Researcher: The target is an antibiotic biosynthesis monooxygenase from Flavobacteriaceae: MSYKVILTSKINAETYDNLLLFLEKNLPNVRSFKGCNSVDILFNTEKDEMVFYEDWNTKLDHLEYLNFIRENGVLQELSGFIAQGPEIKYFEVLSI

The starting binder is a nanobody, numbered sequentially along its chain: QVQLVESGGGLVQPGGSLRLSCAASGFAVSSYYMTWVRQAPGKGPEWIAVIDTNGKTDRTDSTKGRFTISRDNAKNTLYLQMTSLKPEDTALYYCAKIDLINGFPIRVYRGPGTQVTVSS

Co-folded model of the target and the binder:
Amino acid sequence: MSYKVILTSKINAETYDNLLLFLEKNLPNVRSFKGCNSVDILFNTEKDEMVFYEDWNTKLDHLEYLNFIRENGVLQELSGFIAQGPEIKYFEVLSI
Amino acid sequence: QVQLVESGGGLVQPGGSLRLSCAASGFAVSSYYMTWVRQAPGKGPEWIAVIDTNGKTDRTDSTKGRFTISRDNAKNTLYLQMTSLKPEDTALYYCAKIDLINGFPIRVYRGPGTQVTVSS
């Protein structure tokens, strides 16, 4: 059974272009991480709210990824673009 | 002050079983995601299992269902039941408290670990 992982943040809209460069550099690493099935990045029209919409095999795999980027400094770099959040939520996918 | 102390490791033959314990103080184990992690010599850490605040668990596929995380809220203690142990399970095992409150960055507090050695 997989999980949808939703991370919602407010971002500093004036740094949007630099955030896109950062995301383009780092997305291959998350997409290839053990247990990651997909990552979509969503922005609102104003470019001040960002959503990571992700699919993971387990919460454990996602937590392991978060710790990996905490330890290697990527999380700290990402935090420089974040004005508020993220809020992290896990949702089970129903088989109905 | 958050403190985690693991015990229950040791030398065991292949096919054997061990139960690791993680005694927690300074917080309630039921209030946080709790995890077991192992690290073999020369390798990166491998996250084995997690238990959430509702008691729901996930575990890594790499152990093929042989390891089970649980907790005893009254004793404020986390467990890892290990069965059918193999030489590749030889590692330092430690527990960790995962703090996702206001989620970014994740905060991880770990214990010093307990050595498990499975010799053929």

Where does it sit?

Modeller: Mainly on a helical surface, where target leucines L60, L63, L66 and L75 lie alongside the positive K59 and R70. The binder's framework W47 rests on target L60, L63, E64 and N67. CDR2 meets the K59 end, and CDR3 covers L66, R70 and L75. All structures and binding effects here are computed, not measured.

Researcher: Do Y33F, R59T and V108S together make the binder stick better?

Modeller: No, predicted binding is far worse. In CDR1, position 33 loosens against target L63. In CDR3, S108 hydrogen-bonds to target R70 where valine packed. Binder position 59 only grazes target L60 either way. The round singles out no culprit, and the start remains the working design.

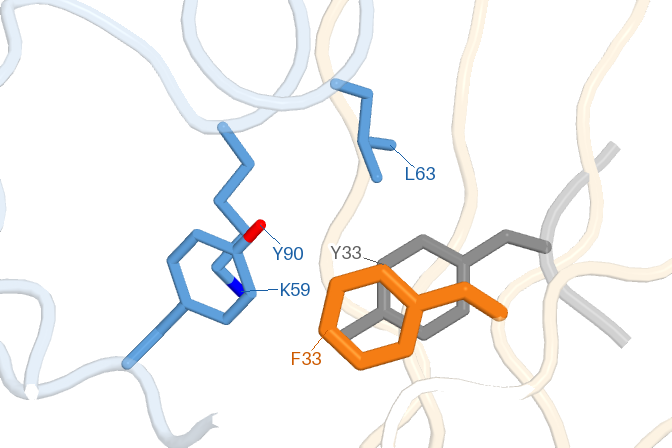
Y33F near target K59, L63 and Y90, with the old side chain gray, the new one orange and target residues blue. Here and below, any dashes link polar atoms that lie close in one sampled model; the discussion ignores those that don't recur across predictions.

Researcher: Characterise the effect of N54D, K56D and P105I.

Modeller: Unfavourable: modelled binding suffers greatly. CDR2's K56 loses its hydrogen bond to target Y3 and its salt bridge to E92, which aspartate might repel. In CDR3, I105 only brushes target L75, where proline packed. Binder position 54 makes no lasting contact in either form.

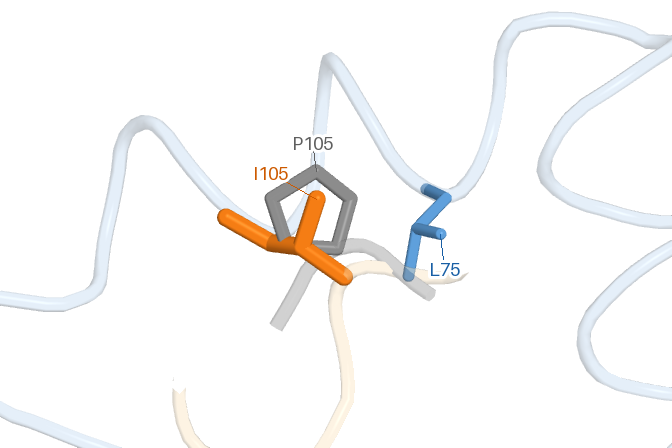
P105I beside target L75.

Researcher: Are D58P, G103I and V108Y likely to strengthen binding?

Modeller: No, they probably weaken it severely, and no reliable pose is predicted. Binder D58 had packed on target T58 and hydrogen-bonded to the K59 backbone, a bond proline's side chain cannot make. Extra CDR3 bulk near target P86 and R70 may also interfere.

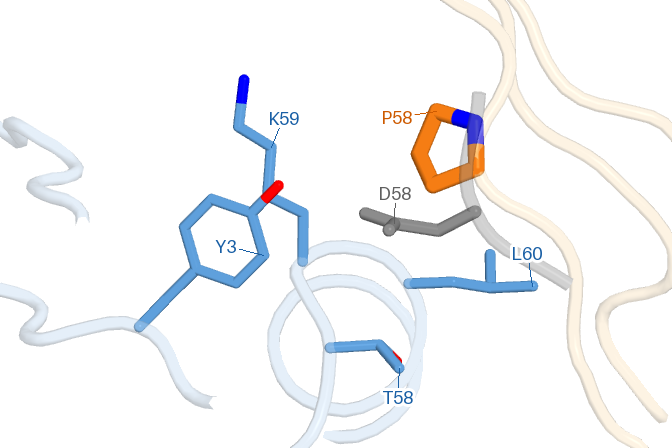
D58P with target Y3, T58, K59 and L60.

Researcher: Does Y33F alone make it stick better?

Modeller: No, predicted binding stays roughly where it was. Phenylalanine keeps the packing on target L63 and adds K59 and Y90. The hydroxyl seems dispensable here, so the first round's loss probably involves the other substitutions.

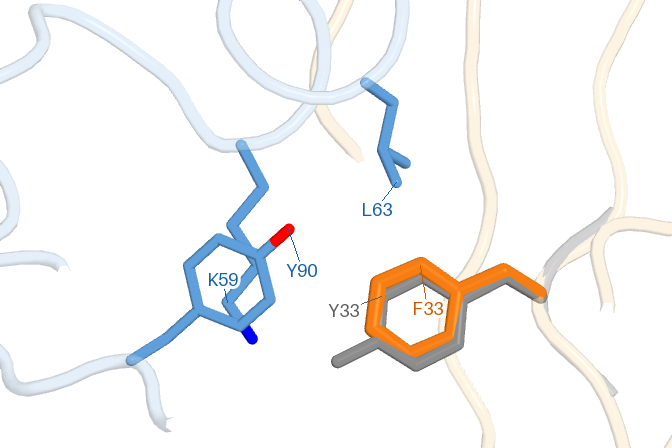
Y33F with target K59, L63 and Y90.

Researcher: Characterise V50K, in CDR2.

Modeller: Strongly unfavourable in the prediction, with no dependable pose. Valine packs against target L60, and burying a charge against that leucine is probably costly.

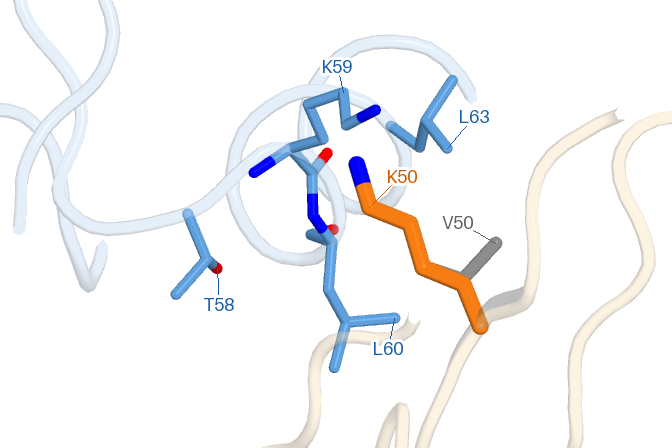
V50K laid onto the earlier pose, with target T58, K59, L60 and L63.

Researcher: Is R59P likely to strengthen binding?

Modeller: No, it is expected to weaken it. This CDR2 residue goes from skimming target L60 to skimming T58, while binder D58 actually gains contacts. The contacts don't explain the loss, though proline may strain the backbone.

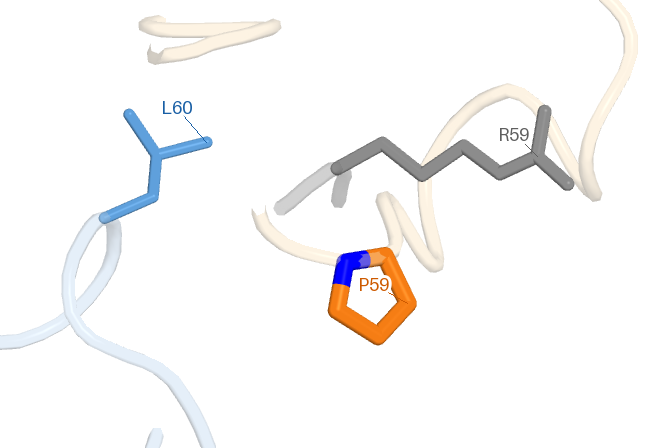
R59P near target L60.

Researcher: Does L100M, in CDR3, make it stick better?

Modeller: Yes, it improves predicted binding. Both side chains pack on target L63, but the pose shifts, perhaps because unbranched methionine fits more flexibly. Binder E46 gains a salt bridge to target K34, and binder D58 trades target T58 for packing and a backbone hydrogen bond at L60. Binder Y33 loosens from target L63, and binder D52 loses its salt bridge to target K59. L100M joins the working design.

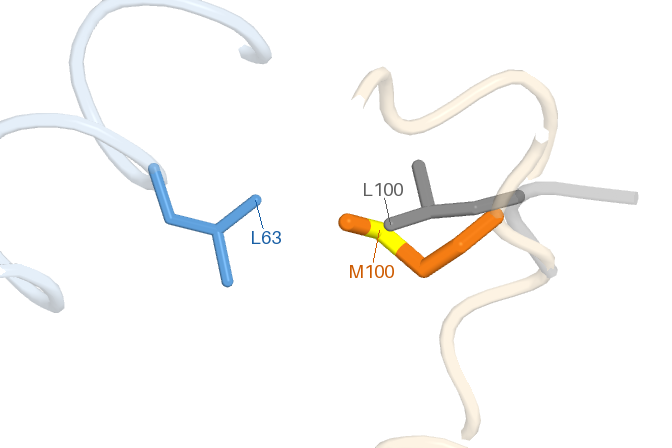
L100M at target L63, with the old binder laid onto the new pose.

Researcher: What is the effect of D58E, M100L and P105V?

Modeller: Very unfavourable, as modelled. In the working design, P105 now nestles against target L63, L66 and N67, whereas valine holds no stable contact. With methionine reverted, the pose moves again and the bridge to target K34 goes. Binder E58 keeps the backbone hydrogen bonds and reaches target Y3, apparently without compensating.

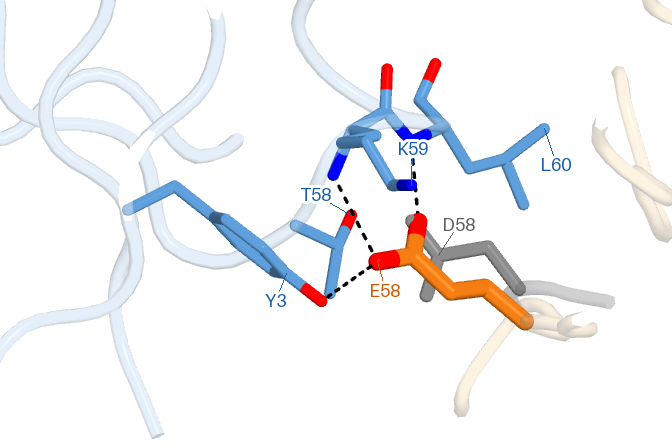
D58E with target Y3, T58, K59 and L60.

Researcher: Is I106W likely to strengthen binding?

Modeller: No, a large weakening is predicted. Both CDR3 side chains merely graze target R70, so the contacts offer no explanation. Tryptophan may be too bulky for the loop.

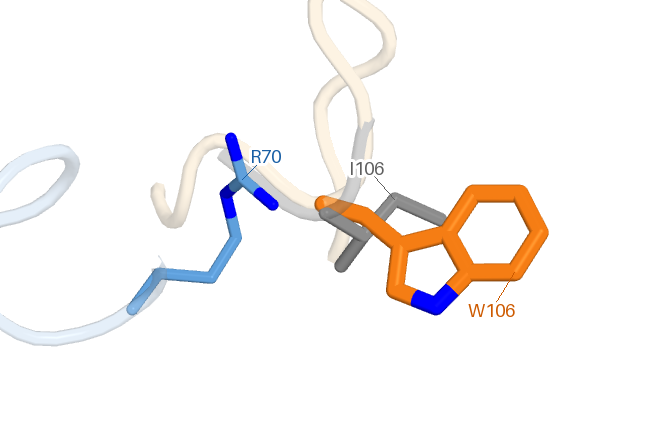
I106W beside target R70.

Researcher: Do I98V, N102V and I106L, all in CDR3, make it stick better?

Modeller: No, computed binding is much worse. L106 gains packing on target L66, while V98 and V102 stay as marginal as their predecessors. The pose shifts, restoring salt bridges to target K59 and E92 but losing the K34 bridge and binder D58's hold on target L60. That trade may be the cost.

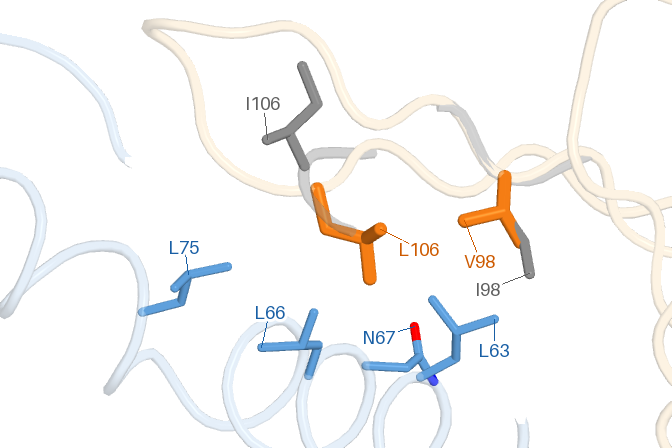
I106L and I98V with target L63, L66, N67 and L75, the old binder laid onto the new pose.

Researcher: Characterise V50M.

Modeller: Neutral: predicted binding is about the same. Methionine keeps valine's contact with target L60 and extends to K59 and L63. Compared with lysine, this suggests the position tolerates length if the side chain stays nonpolar. The working design keeps valine.

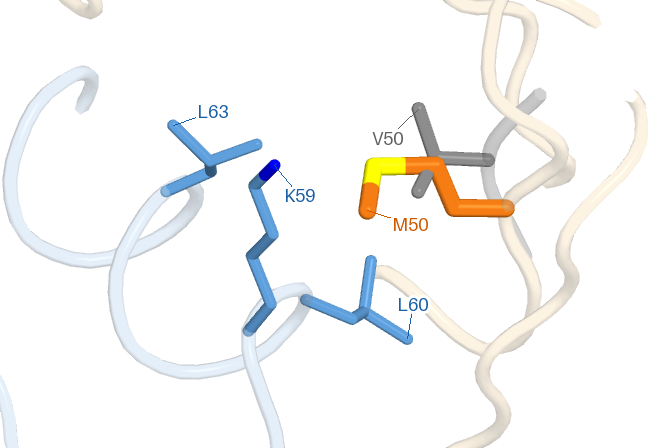
V50M against target K59, L60 and L63.

Researcher: Is I98L likely to strengthen binding?

Modeller: No, it is predicted to be roughly neutral. Leucine packs on target L63, which isoleucine only brushes, but that already covered residue may have little more to offer. I98 stays.

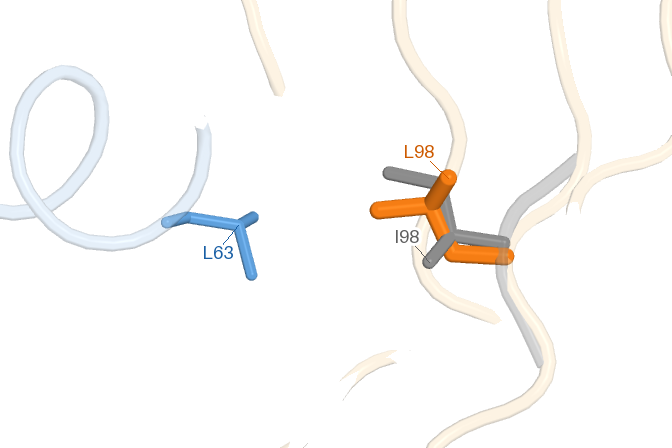
I98L beside target L63.

Researcher: Does Y33W make it stick better?

Modeller: No, it makes modelled binding worse. Tryptophan turns a glancing contact with target L63 into packing, but binder E46 loses its bridge to target K34. Phenylalanine was tolerated earlier, so the larger ring may be the problem.

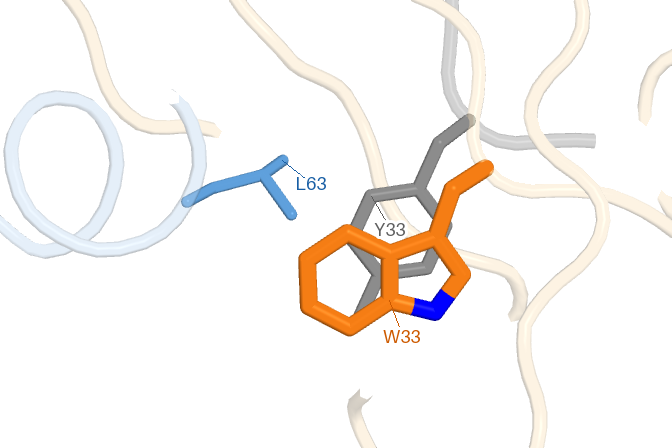
Y33W beside target L63.

Researcher: Characterise P105Y.

Modeller: Unfavourable: predicted binding drops sharply. Tyrosine leaves proline's place on target L63, L66 and N67 for L75 and S79. The bridge to target K34 and binder D58's contacts with target L60 also go. Proline's compact, rigid ring probably both fits this surface and shapes CDR3.

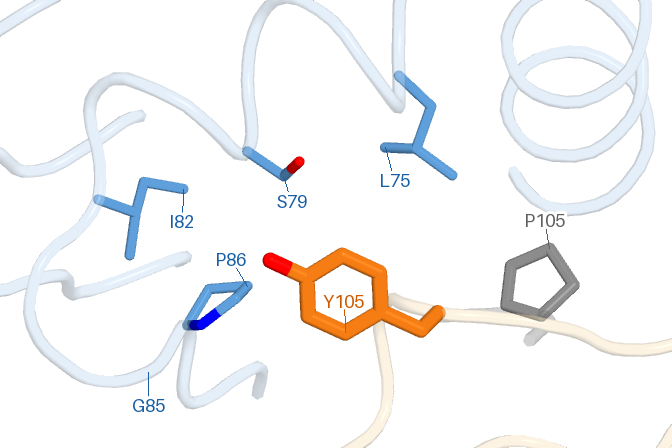
P105Y with target L75, S79, I82, G85 and P86, the old binder laid onto the new pose.

Researcher: Are I101E, F104L and R107E likely to strengthen binding?

Modeller: Yes, stronger binding is predicted, and these CDR3 substitutions join the working design. E101 forms a salt bridge with target R70, where isoleucine had no lasting contact. E107 makes backbone hydrogen bonds with target N67 and R70, while arginine only skirted R70. L104 keeps phenylalanine's packing on target L66, L75, P86 and I88. A more negative loop plausibly suits R70, but no substitution is isolated.

Elsewhere, binder Y33 hydrogen-bonds to target K59, and binder K56 regains target Y3 and E92. Binder D58 lets go of target L60, and M100 no longer packs on target L63.

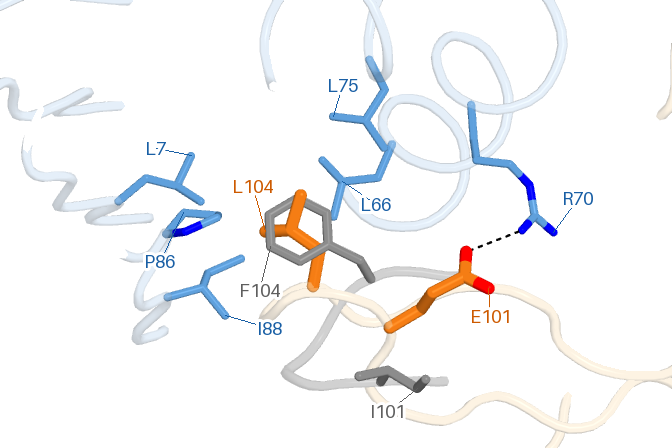
F104L and I101E with target L7, L66, R70, L75, P86 and I88.

Researcher: Do E101R, N102S and L104I make it stick better?

Modeller: No, expected binding is far worse. R101 loses the salt bridge and may be repelled by target R70. Isoleucine, branched closer to the backbone than leucine, keeps only target L75, and S102 loses faint contacts with target G85 and P86. The polar bonds of binder Y33 and K56 go too. Charge and shape may both contribute.

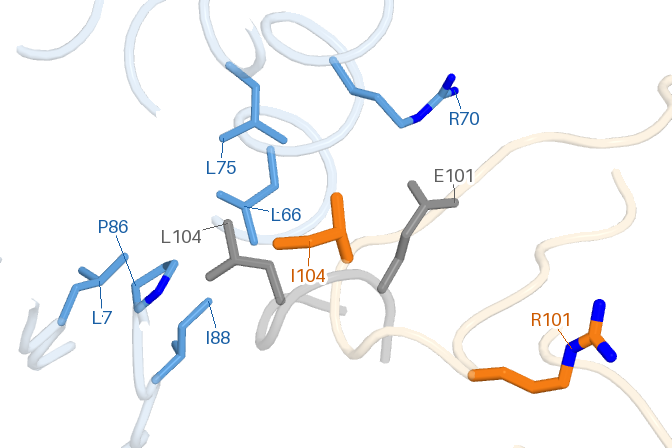
L104I and E101R with target L7, L66, R70, L75, P86 and I88.

Researcher: Which design is best overall?

Modeller: The one carrying L100M, I101E, F104L and R107E, with a confidently modelled interface and far better predicted binding than the start: QVQLVESGGGLVQPGGSLRLSCAASGFAVSSYYMTWVRQAPGKGPEWIAVIDTNGKTDRTDSTKGRFTISRDNAKNTLYLQMTSLKPEDTALYYCAKIDMENGLPIEVYRGPGTQVTVSS

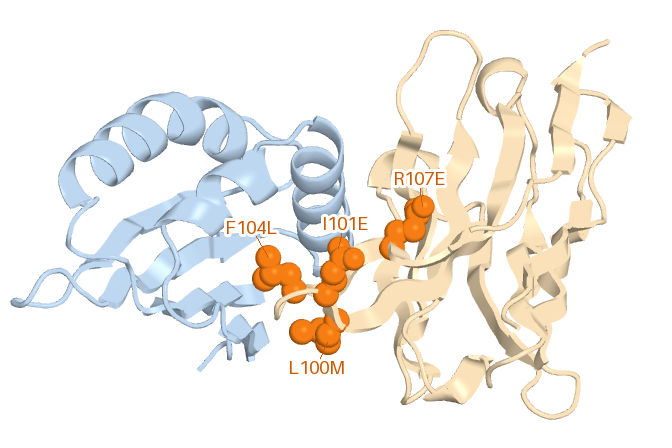
The final complex, with the target pale blue, the binder pale orange and side chains that differ from the start as orange spheres.

Researcher: What does this target want from a binder?

Modeller: The predictions favor a nonpolar centre with complementary charges around it. Binder W47, never varied, and a nonpolar residue at 50 cover target L60 and L63. Proline at 105, isoleucine at 106 and leucine or phenylalanine at 104 cover the patch around target L66. Methionine is preferred to leucine at 100, possibly through the pose.

At the edges, they favor binder K56 facing target E92, binder D58 against the target K59 backbone, and glutamates at 101 and 107 near target R70, although that evidence comes from combined substitutions.

They disfavor lysine at binder position 50, proline at 59, tryptophan at 33 or 106, and replacing P105. Extra packing on target L63 is not enough by itself to improve predicted binding.